Student: The target is a TfoX N-terminal domain-containing protein from Maricaulaceae: MAYDPDLVDRMEAALVALGQRPERRRMFGGIALMIGGNMSFGTSRDELHVRVGPDQYVAALAKPGAREMDLTGRVMTGWVTVDGPSDLDDEALSAWAKMTTDFVTTLPVK

The starting antibody Fv, with each chain numbered sequentially, is: VH: EVQLQQSGAELVKPGASVKLSCTASGFTITKGDMHWVKQRPEQGLEWIGRINPKDGKTKYDPKFQGKATITADTSSNSAYLQLSSLTSEDTAVYYCSRDDIVAPLEYWGQGTLVTVSA VL: DIQMTQSPSSLSASLGGKVTITCKASQDIFQLLAWYQHKPGKGPRLLIHYASYLQPGIPSRFSGSGSGRDYSFSISNLEPEDIATYYCLQYFADDTFGGGTKLEIK

In silico complex, binder last:
């Protein structure tokens, strides 16, 4: 109901392939993967939520299937939502994993 | 080149209403949310609320529910703040502002002074 | 319903010196925090967004940092033009300004 477990496994594998040690956490009604205590990307229902940061934001919004994330009622700049993430091939999913890793690894470890 | 021009100062009596305007040039107001912010003399900035000019949906700080009404008119490229049932607590400078894609409240008007005096 | 606590409310410093202002949020705001400079007679000026990203044209002597609930803002090599009131703004859930910090240069 809340998320696709096979997608979470693919997301985790993509981060591990980038040298990260993600930790799963319940967030935004689904599962988020944390890097150093900071959310990177997560999934709920048929959506992927990707934290890309302000420098990558405009470019991320231009990618196929990406749109603004506004789960709080305020548009969350530096975050995008991707519809239908279970249909992404591994290359597309890995590209999102790289974008969020490039930003999140610049944040202070919590 | 992006500018927000606000209407002139207002001197109004307690109990009255006032409507302030904010007109954009160099962009259309449908490109981002428009905000209103209050500053009383010697006080800090207070967020009043915002409007999405495309669909007219608004959000207000609870302190301004029932006091403030925010509207937008895309044909005049303008946003408005109406303040009702004015009291001395409403004497302040009121600013309009617009979000940019990556930065909140990036563009600001010059402010409009509202003075509520008997 | 996020509360922002900004400290100090006022401070005085010497030209060429350094000051630091802090803001604490009542919950995690995920670096969705901005810093503004406000001078009398003008609209506020955005200095920093996303906790640490300088706006174009803002001198590098302005800086910001933080995560979770705790954020800071610093001005080094203070100049007379820095006399102003400074505000943080959280923009994770609606918008909330901190109480402001009035900076004087002695």
């Amino acid at each position: 109901m809340a998320y696709d477990p096979d997608l979470v496994d693919r997301m985790e594998a993509a981060l591990v392939a980038l040298g990260q040690r993600p930790e799963r956490r319940r967030m935004f009604g689904g599962i988020a993967l944390m890097i150093g205590g900071n959310m990177s990307f997560g999934t709920s229902r048929d959506e992927l939520h990707v934290r890309v940061g302000p420098d990558q934001y405009v470019a991320a919004l231009a990618k196929p299937g990406a749109r603004e994330m506004d789960l709080t009622g305020r548009v969350m700049t530096g975050w995008v939502t991707v519809d239908g993430p279970s249909d992404l091939d591994d290359e597309a999913l890995s590209a999102w994993a790289k974008m969020t890793t490039d930003f999140v690894t610049t944040l202070p470890v919590k | 080149e992006v500018q927000l021009q606000q209407s002139g100062a207002e001197l109004v009596k307690p109990g009255a209403s006032v409507k302030l305007s904010c007109t954009a040039s160099g962009f259309t107001i449908t490109k981002g949310d428009m905000h209103w912010v209050k500053q009383r003399p010697e006080q800090g900035l207070e967020w009043i609320g915002r409007i999405n000019p495309k669909d007219g949906k608004t959000k207000y700080d609870p302190k301004f529910q029932g006091k403030a009404t925010i509207t937008a008119d895309t044909s005049s490229n303008s946003a408005y703040l109406q303040l009702s049932s004015l009291t001395s607590e409403d004497t302040a400078v009121y600013y309009c502002s617009r979000d940019d894609i990556v930065a909140p409240l990036e563009y600001w008007g010059q402010g409009t002074l509202v003075t509520v005096s008997a | 319903d996020i509360q922002m606590t900004q400290s100090p409310s006022s401070l005085s410093a010497s030209l060429g010196g350094k000051v630091t202002i802090t803001c604490k949020a009542s919950q995690d705001i995920f670096q969705l925090l901005a810093w503004y400079q406000h001078k009398p007679g003008k609209g506020p000026r955005l200095l920093i967004h996303y906790a640490s990203y300088l706006q174009p044209g803002i001198p590098s002597r302005f800086s910001g940092s933080g995560s979770g609930r705790d954020y800071s803002f610093s001005i080094s090599n203070l100049e007379p033009e820095d006399i102003a009131t400074y505000y943080c703004l959280q923009y994770f859930a609606d918008d909330t300004f901190g109480g402001g910090t009035k900076l004087e240069i002695k």

Tutor: Every structure and effect here is a computed prediction, with no binding measurements behind it.

Student: Heavy I101 in CDR-H3 packs against target Y57, and light L32 in CDR-L1 against target M76. How would you summarise the effect of heavy I101→N + light L32→E?

Tutor: Predicted binding is sharply reduced, and no reliable pose emerges. Both substitutions put polar groups against hydrophobic partners, so either could be responsible. The starting design remains the parent sequence.

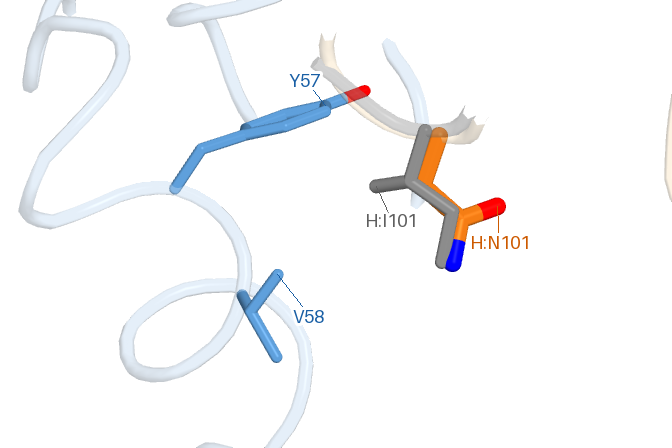
Heavy I101→N on the parent pose near target Y57 and V58, with the old side chain gray, the new one orange and target residues blue. Here and below, any dashes link polar atoms that lie close in one sampled model; the text goes by what most predictions agree on, which may be fewer bonds.

Student: Light F30 rests on target M27 and hydrogen-bonds through its backbone to target R51. Light D95 in CDR-L3 forms a salt bridge with target R74. Would you keep light F30→Y + light D95→Q?

Tutor: Drop it; predicted binding suffers badly and the pose is uncertain. Glutamine lacks the charge that pairs with R74, and tyrosine's hydroxyl may fit poorly beside methionine.

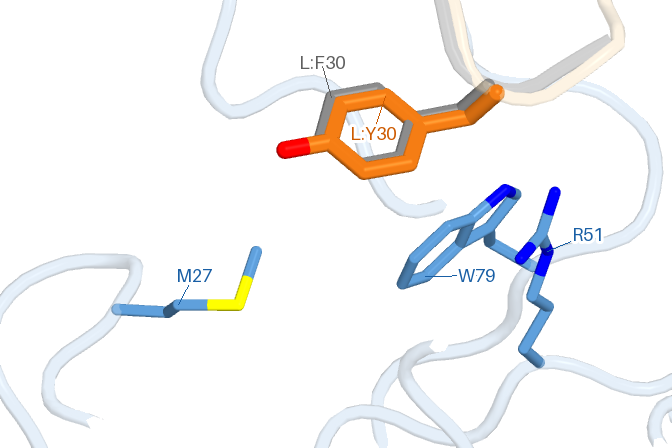
Light F30→Y on the parent pose near target M27, R51 and W79.

Student: Light Q31 hydrogen-bonds to target R51, while light A93 grazes target T72. Would binding stay the same with light Q31→I + light A93→S?

Tutor: No, it is predicted to decrease greatly, with no dependable pose. Isoleucine's side chain cannot accept a hydrogen bond from arginine, though the serine may also contribute.

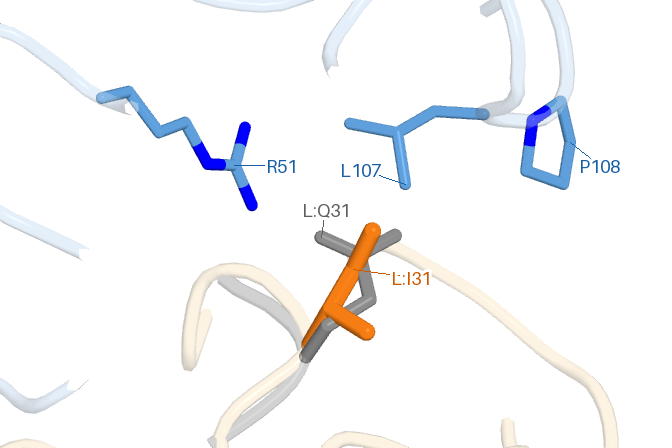
Light Q31→I on the parent pose near target R51, L107 and P108.

Student: In CDR-L2, light Y50 lies against target P54 and F103, and light Y53 against target P54 and D55. Is binding lost with light Y50→I + light Y53→W?

Tutor: Yes, predicted binding declines steeply, and the antibody has no clear placement. A branched side chain and a larger ring may fit poorly around P54.

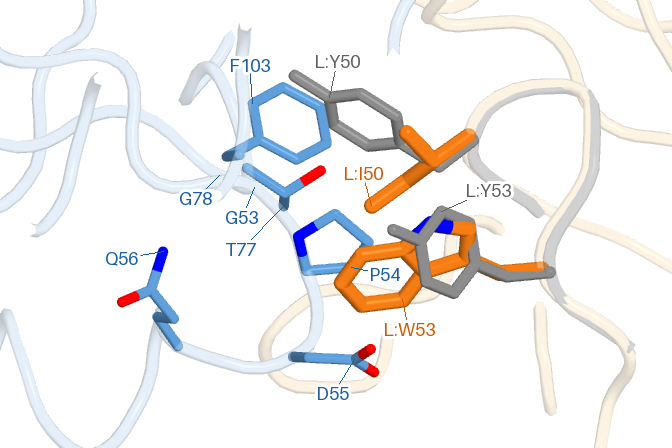
Light Y50→I + light Y53→W on the parent pose near target P54, D55 and F103.

Student: Light A93 still only brushes target T72. What happens to affinity with light A93→P alone?

Tutor: Predicted affinity rises, and this design becomes the parent sequence. Proline packs against T72, although light F92 loses its backbone hydrogen bond to that residue. The ring probably adds contact surface and may stiffen CDR-L3.

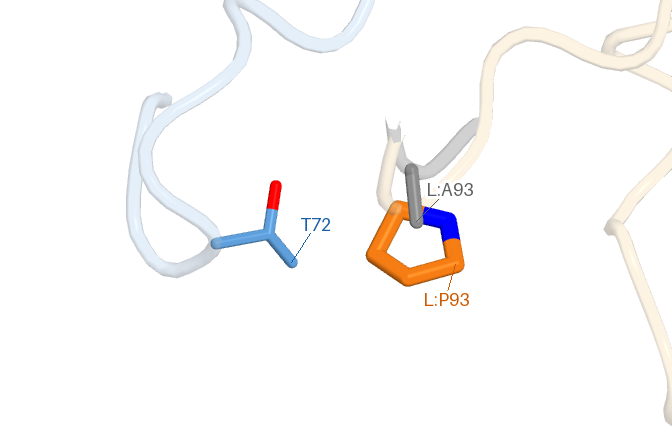
Light A93→P beside target T72.

Student: Light F30 contacts target M27 and R51, and light Y53 covers target P54 and D55. Does light F30→S + light Y53→R make a weaker binder?

Tutor: Yes, far weaker in the prediction, with no settled pose. Arginine might seem suited to D55, but losing two aromatic surfaces plausibly outweighs any attraction.

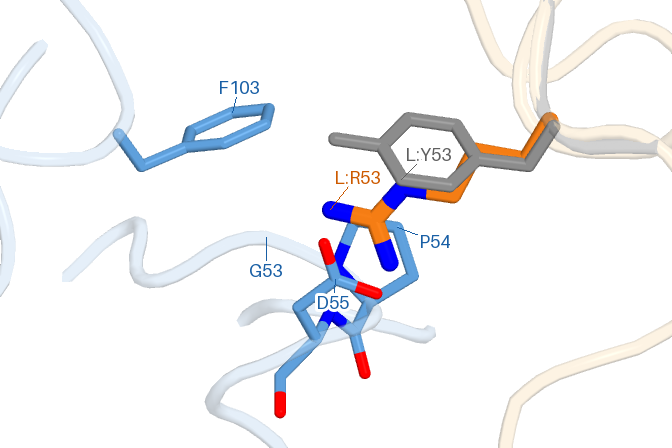
Light Y53→R on the parent pose near target P54, D55 and F103.

Student: Light L32 now just skims target M76 and T77, while light F92 presses on target T72 and M76. What is the consequence of light L32→N + light F92→V?

Tutor: Greatly reduced predicted binding, without a trustworthy pose. A polar replacement and a smaller one probably leave M76 short of hydrophobic cover.

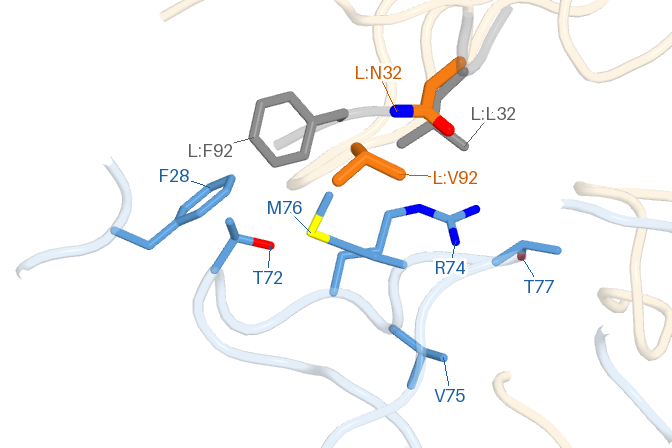
Light L32→N + light F92→V on the parent pose near target T72, M76 and T77.

Student: Light L32 has that same faint contact, and light P93 sits against target T72. Would you keep light L32→F + light P93→A?

Tutor: Drop it; predicted binding suffers. The antibody adopts a different pose, with light F32 against target F28, G29, R45 and L71, and light A93 grazing target M1. Since alanine was compatible with the original pose, the bulky phenylalanine is the likelier cause of the move.

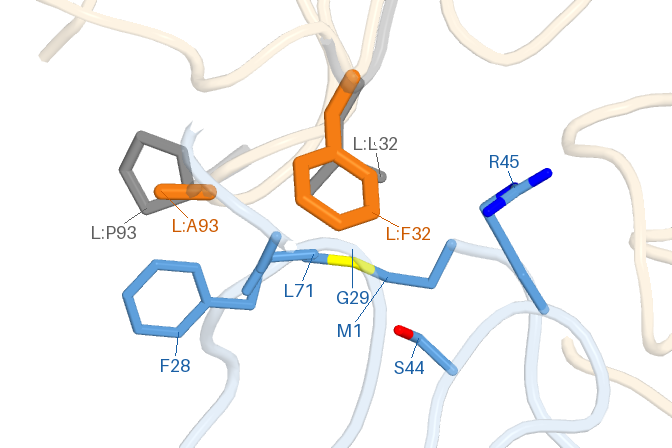
Light L32→F + light P93→A, with the parent laid onto the new pose, near target M1, F28, G29, R45 and L71.

Student: Heavy D33 in CDR-H1 has no consistent target contact, and light Y50 touches target P54 and F103. Would binding be unchanged by heavy D33→Y + light Y50→N?

Tutor: No, it is predicted to increase, so both substitutions join the parent sequence. Heavy Y33 hydrogen-bonds to the backbone of target G73 and V75 and packs against R74 and V75. Light N50 retains only the P54 contact. Meanwhile light H49 meets target P54, light L32 settles on target M76, and heavy V102 gains a backbone hydrogen bond to target T77. Tyrosine's reach and asparagine's smaller size may both help the fit.

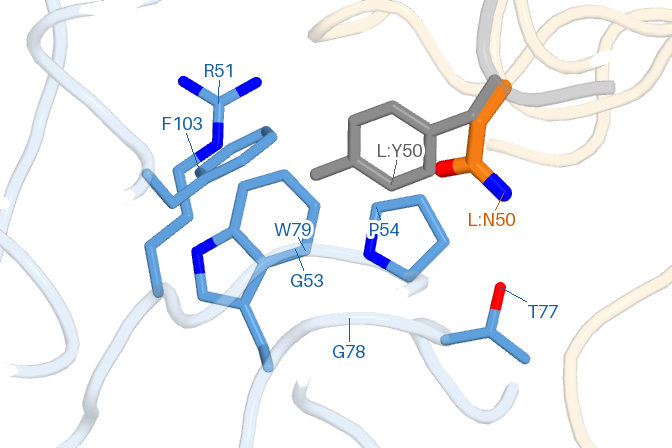
Light Y50→N near target P54, T77 and F103.

Student: Heavy I101 now lies against target Y57 and V58, and light D95 still pairs with target R74. Is binding lost with heavy I101→V + light D95→R?

Tutor: Yes, predicted binding declines drastically, leaving no reliable pose. Arginine would face another positive charge, and valine offers the target's helix less surface.

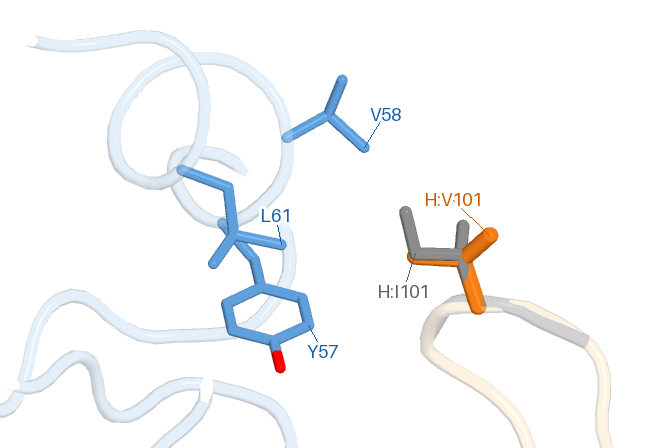
Heavy I101→V on the parent pose near target Y57, V58 and L61.

Student: Heavy Y33 grips the target's G73–V75 loop, and light Y53 covers target P54 and D55. What happens to affinity with heavy Y33→V + light Y53→N?

Tutor: Predicted affinity falls a long way. Heavy V33 only grazes G73, and light N53 hardly reaches its partners. Light F92 and P93 stop packing on target T72, while light Q31 gains contact with target L107 and light P93 a backbone hydrogen bond to target R74. Both replacements seem too short to do the rings' work.

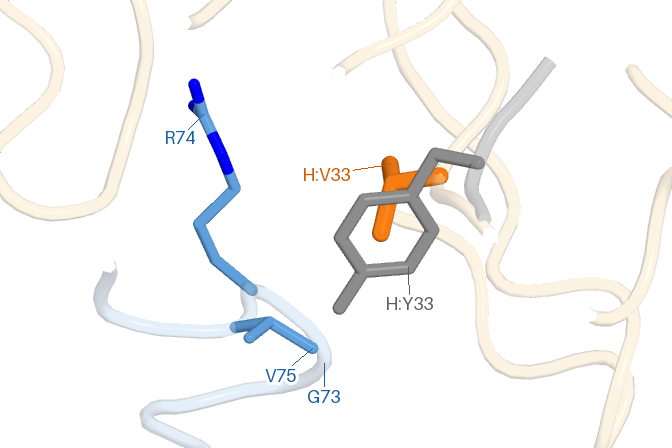
Heavy Y33→V near target G73, R74 and V75.

Student: Heavy Y33 holds that loop, and light Y91 also leans on target R74. Does heavy Y33→D + light Y91→E weaken the binder?

Tutor: Yes, it is predicted to be much weaker. Heavy D33 makes no lasting contact and light E91 only skims target R74 and T77, though light N50 gains a hydrogen bond to T77. Neither acid forms a salt bridge, so nearby negative charge apparently cannot replace close packing.

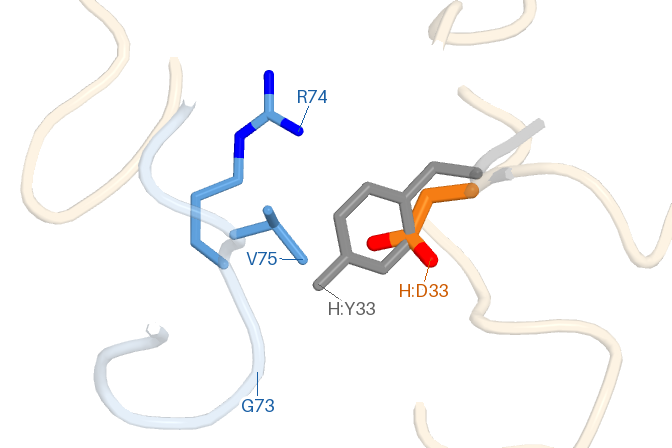
Heavy Y33→D near target G73, R74 and V75.

Student: Heavy D99 makes a salt bridge with target R74, and light L32 rests on target M76. How would you sum up heavy D99→E + light L32→M?

Tutor: Strongly reduced predicted binding, although both contacts survive and light Y53 gains one with target F103. The hydrogen bond from heavy V102 to target T77 disappears, as does light P93's packing on target T72. Longer side chains may nudge the interface apart, but the contacts do not fully explain so large a loss.

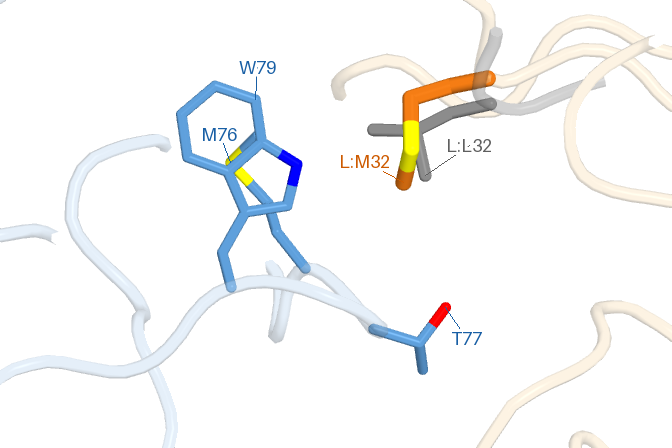
Light L32→M near target M76, T77 and W79.

Student: Heavy P53 in CDR-H2 has no stable target contact, while light Y91 packs against target R74. Would you keep heavy P53→R + light Y91→T?

Tutor: Keep it; predicted binding improves, making this the parent sequence. Heavy R53 makes no steady contact either, and light T91 still packs on R74. Light N50 gains a hydrogen bond to target T77, while heavy I101 loses target V58. Threonine may relieve crowding, but that hydrogen bond also appeared in the design with glutamate here, so the gain is not clearly explained.

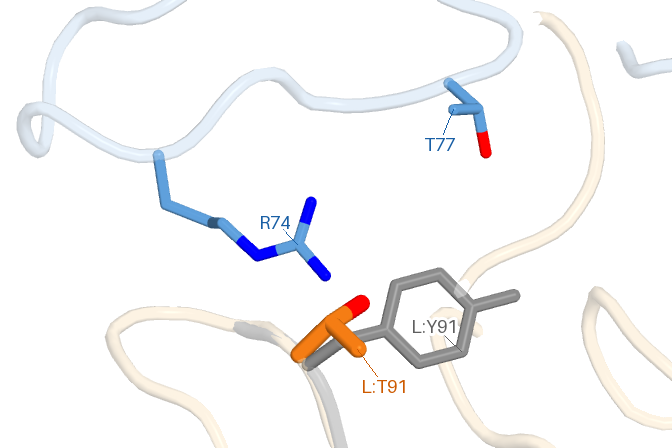
Light Y91→T near target R74 and T77.

Student: Heavy R50 hydrogen-bonds to the backbone of target G73 and packs against target R74 despite their like charges. Light D95 pairs with R74. Would binding remain the same with heavy R50→K + light D95→I?

Tutor: No, it is predicted to decrease sharply. Heavy K50 keeps the hydrogen bond but not the packing, and light I95 has no steady contact. Heavy Y33 loses both hydrogen bonds and its packing on R74. Light P93 gains a backbone hydrogen bond to R74, but heavy K59 brings another positive charge close. Removing the acid probably leaves this cluster of charges poorly balanced.

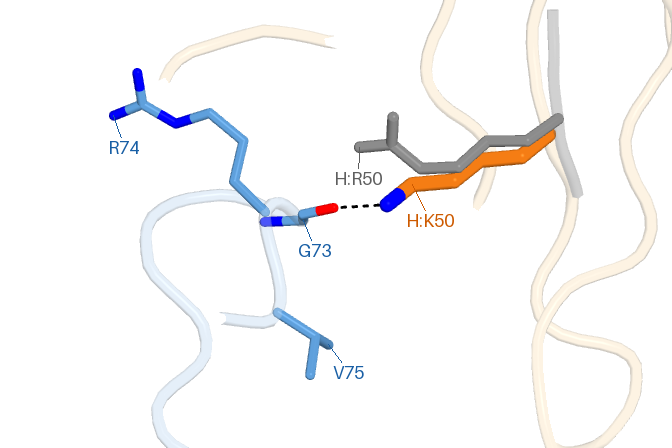
Heavy R50→K near target G73, R74 and V75.

Student: Which design is best overall?

Tutor: The one carrying heavy D33→Y + heavy P53→R + light Y50→N + light Y91→T + light A93→P. It has a confident modelled interface and is predicted to bind far better than the start: VH: EVQLQQSGAELVKPGASVKLSCTASGFTITKGYMHWVKQRPEQGLEWIGRINRKDGKTKYDPKFQGKATITADTSSNSAYLQLSSLTSEDTAVYYCSRDDIVAPLEYWGQGTLVTVSA VL: DIQMTQSPSSLSASLGGKVTITCKASQDIFQLLAWYQHKPGKGPRLLIHNASYLQPGIPSRFSGSGSGRDYSFSISNLEPEDIATYYCLQTFPDDTFGGGTKLEIK

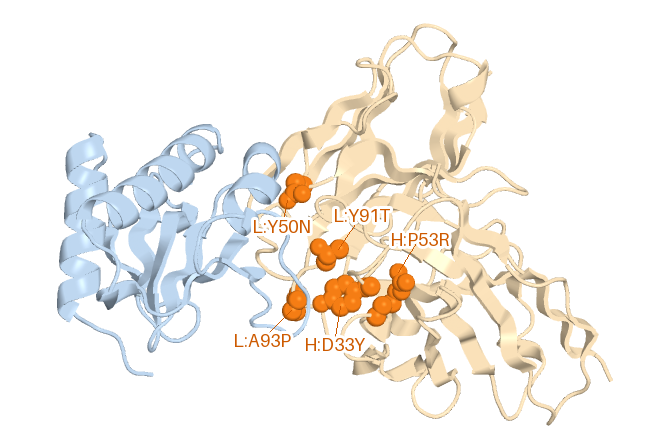
The final complex, with the target pale blue, the binder pale orange and side chains that differ from the start as orange spheres.

Student: What does this target want from a binder?

Tutor: The predictions favor a close fit around the target's T72–T77 loop. Its R74 pairs with aspartates at heavy 99 and light 95 and packs against heavy R50 and light T91. Tyrosine at heavy 33 reaches the loop's backbone, proline at light 93 fits T72, and hydrophobic light L32 and F92 cover M76.

Beyond that loop, they favor hydrophobic heavy I101 on target Y57, aromatic light Y53 on target P54 and D55, and compact, polar light N50 between target P54 and T77. Aromatic light F30 covers target M27, F28 and W79, light Q31 hydrogen-bonds to target R51, and light D28 pairs with target K110.

The predictions argue against removing the charge at light 95, shrinking the rings at heavy 33 or light 30, 53 and 92, and making light 32 polar or bulkier. Only light A93→P was assessed alone, so the other preferences are inferred from contacts and paired substitutions.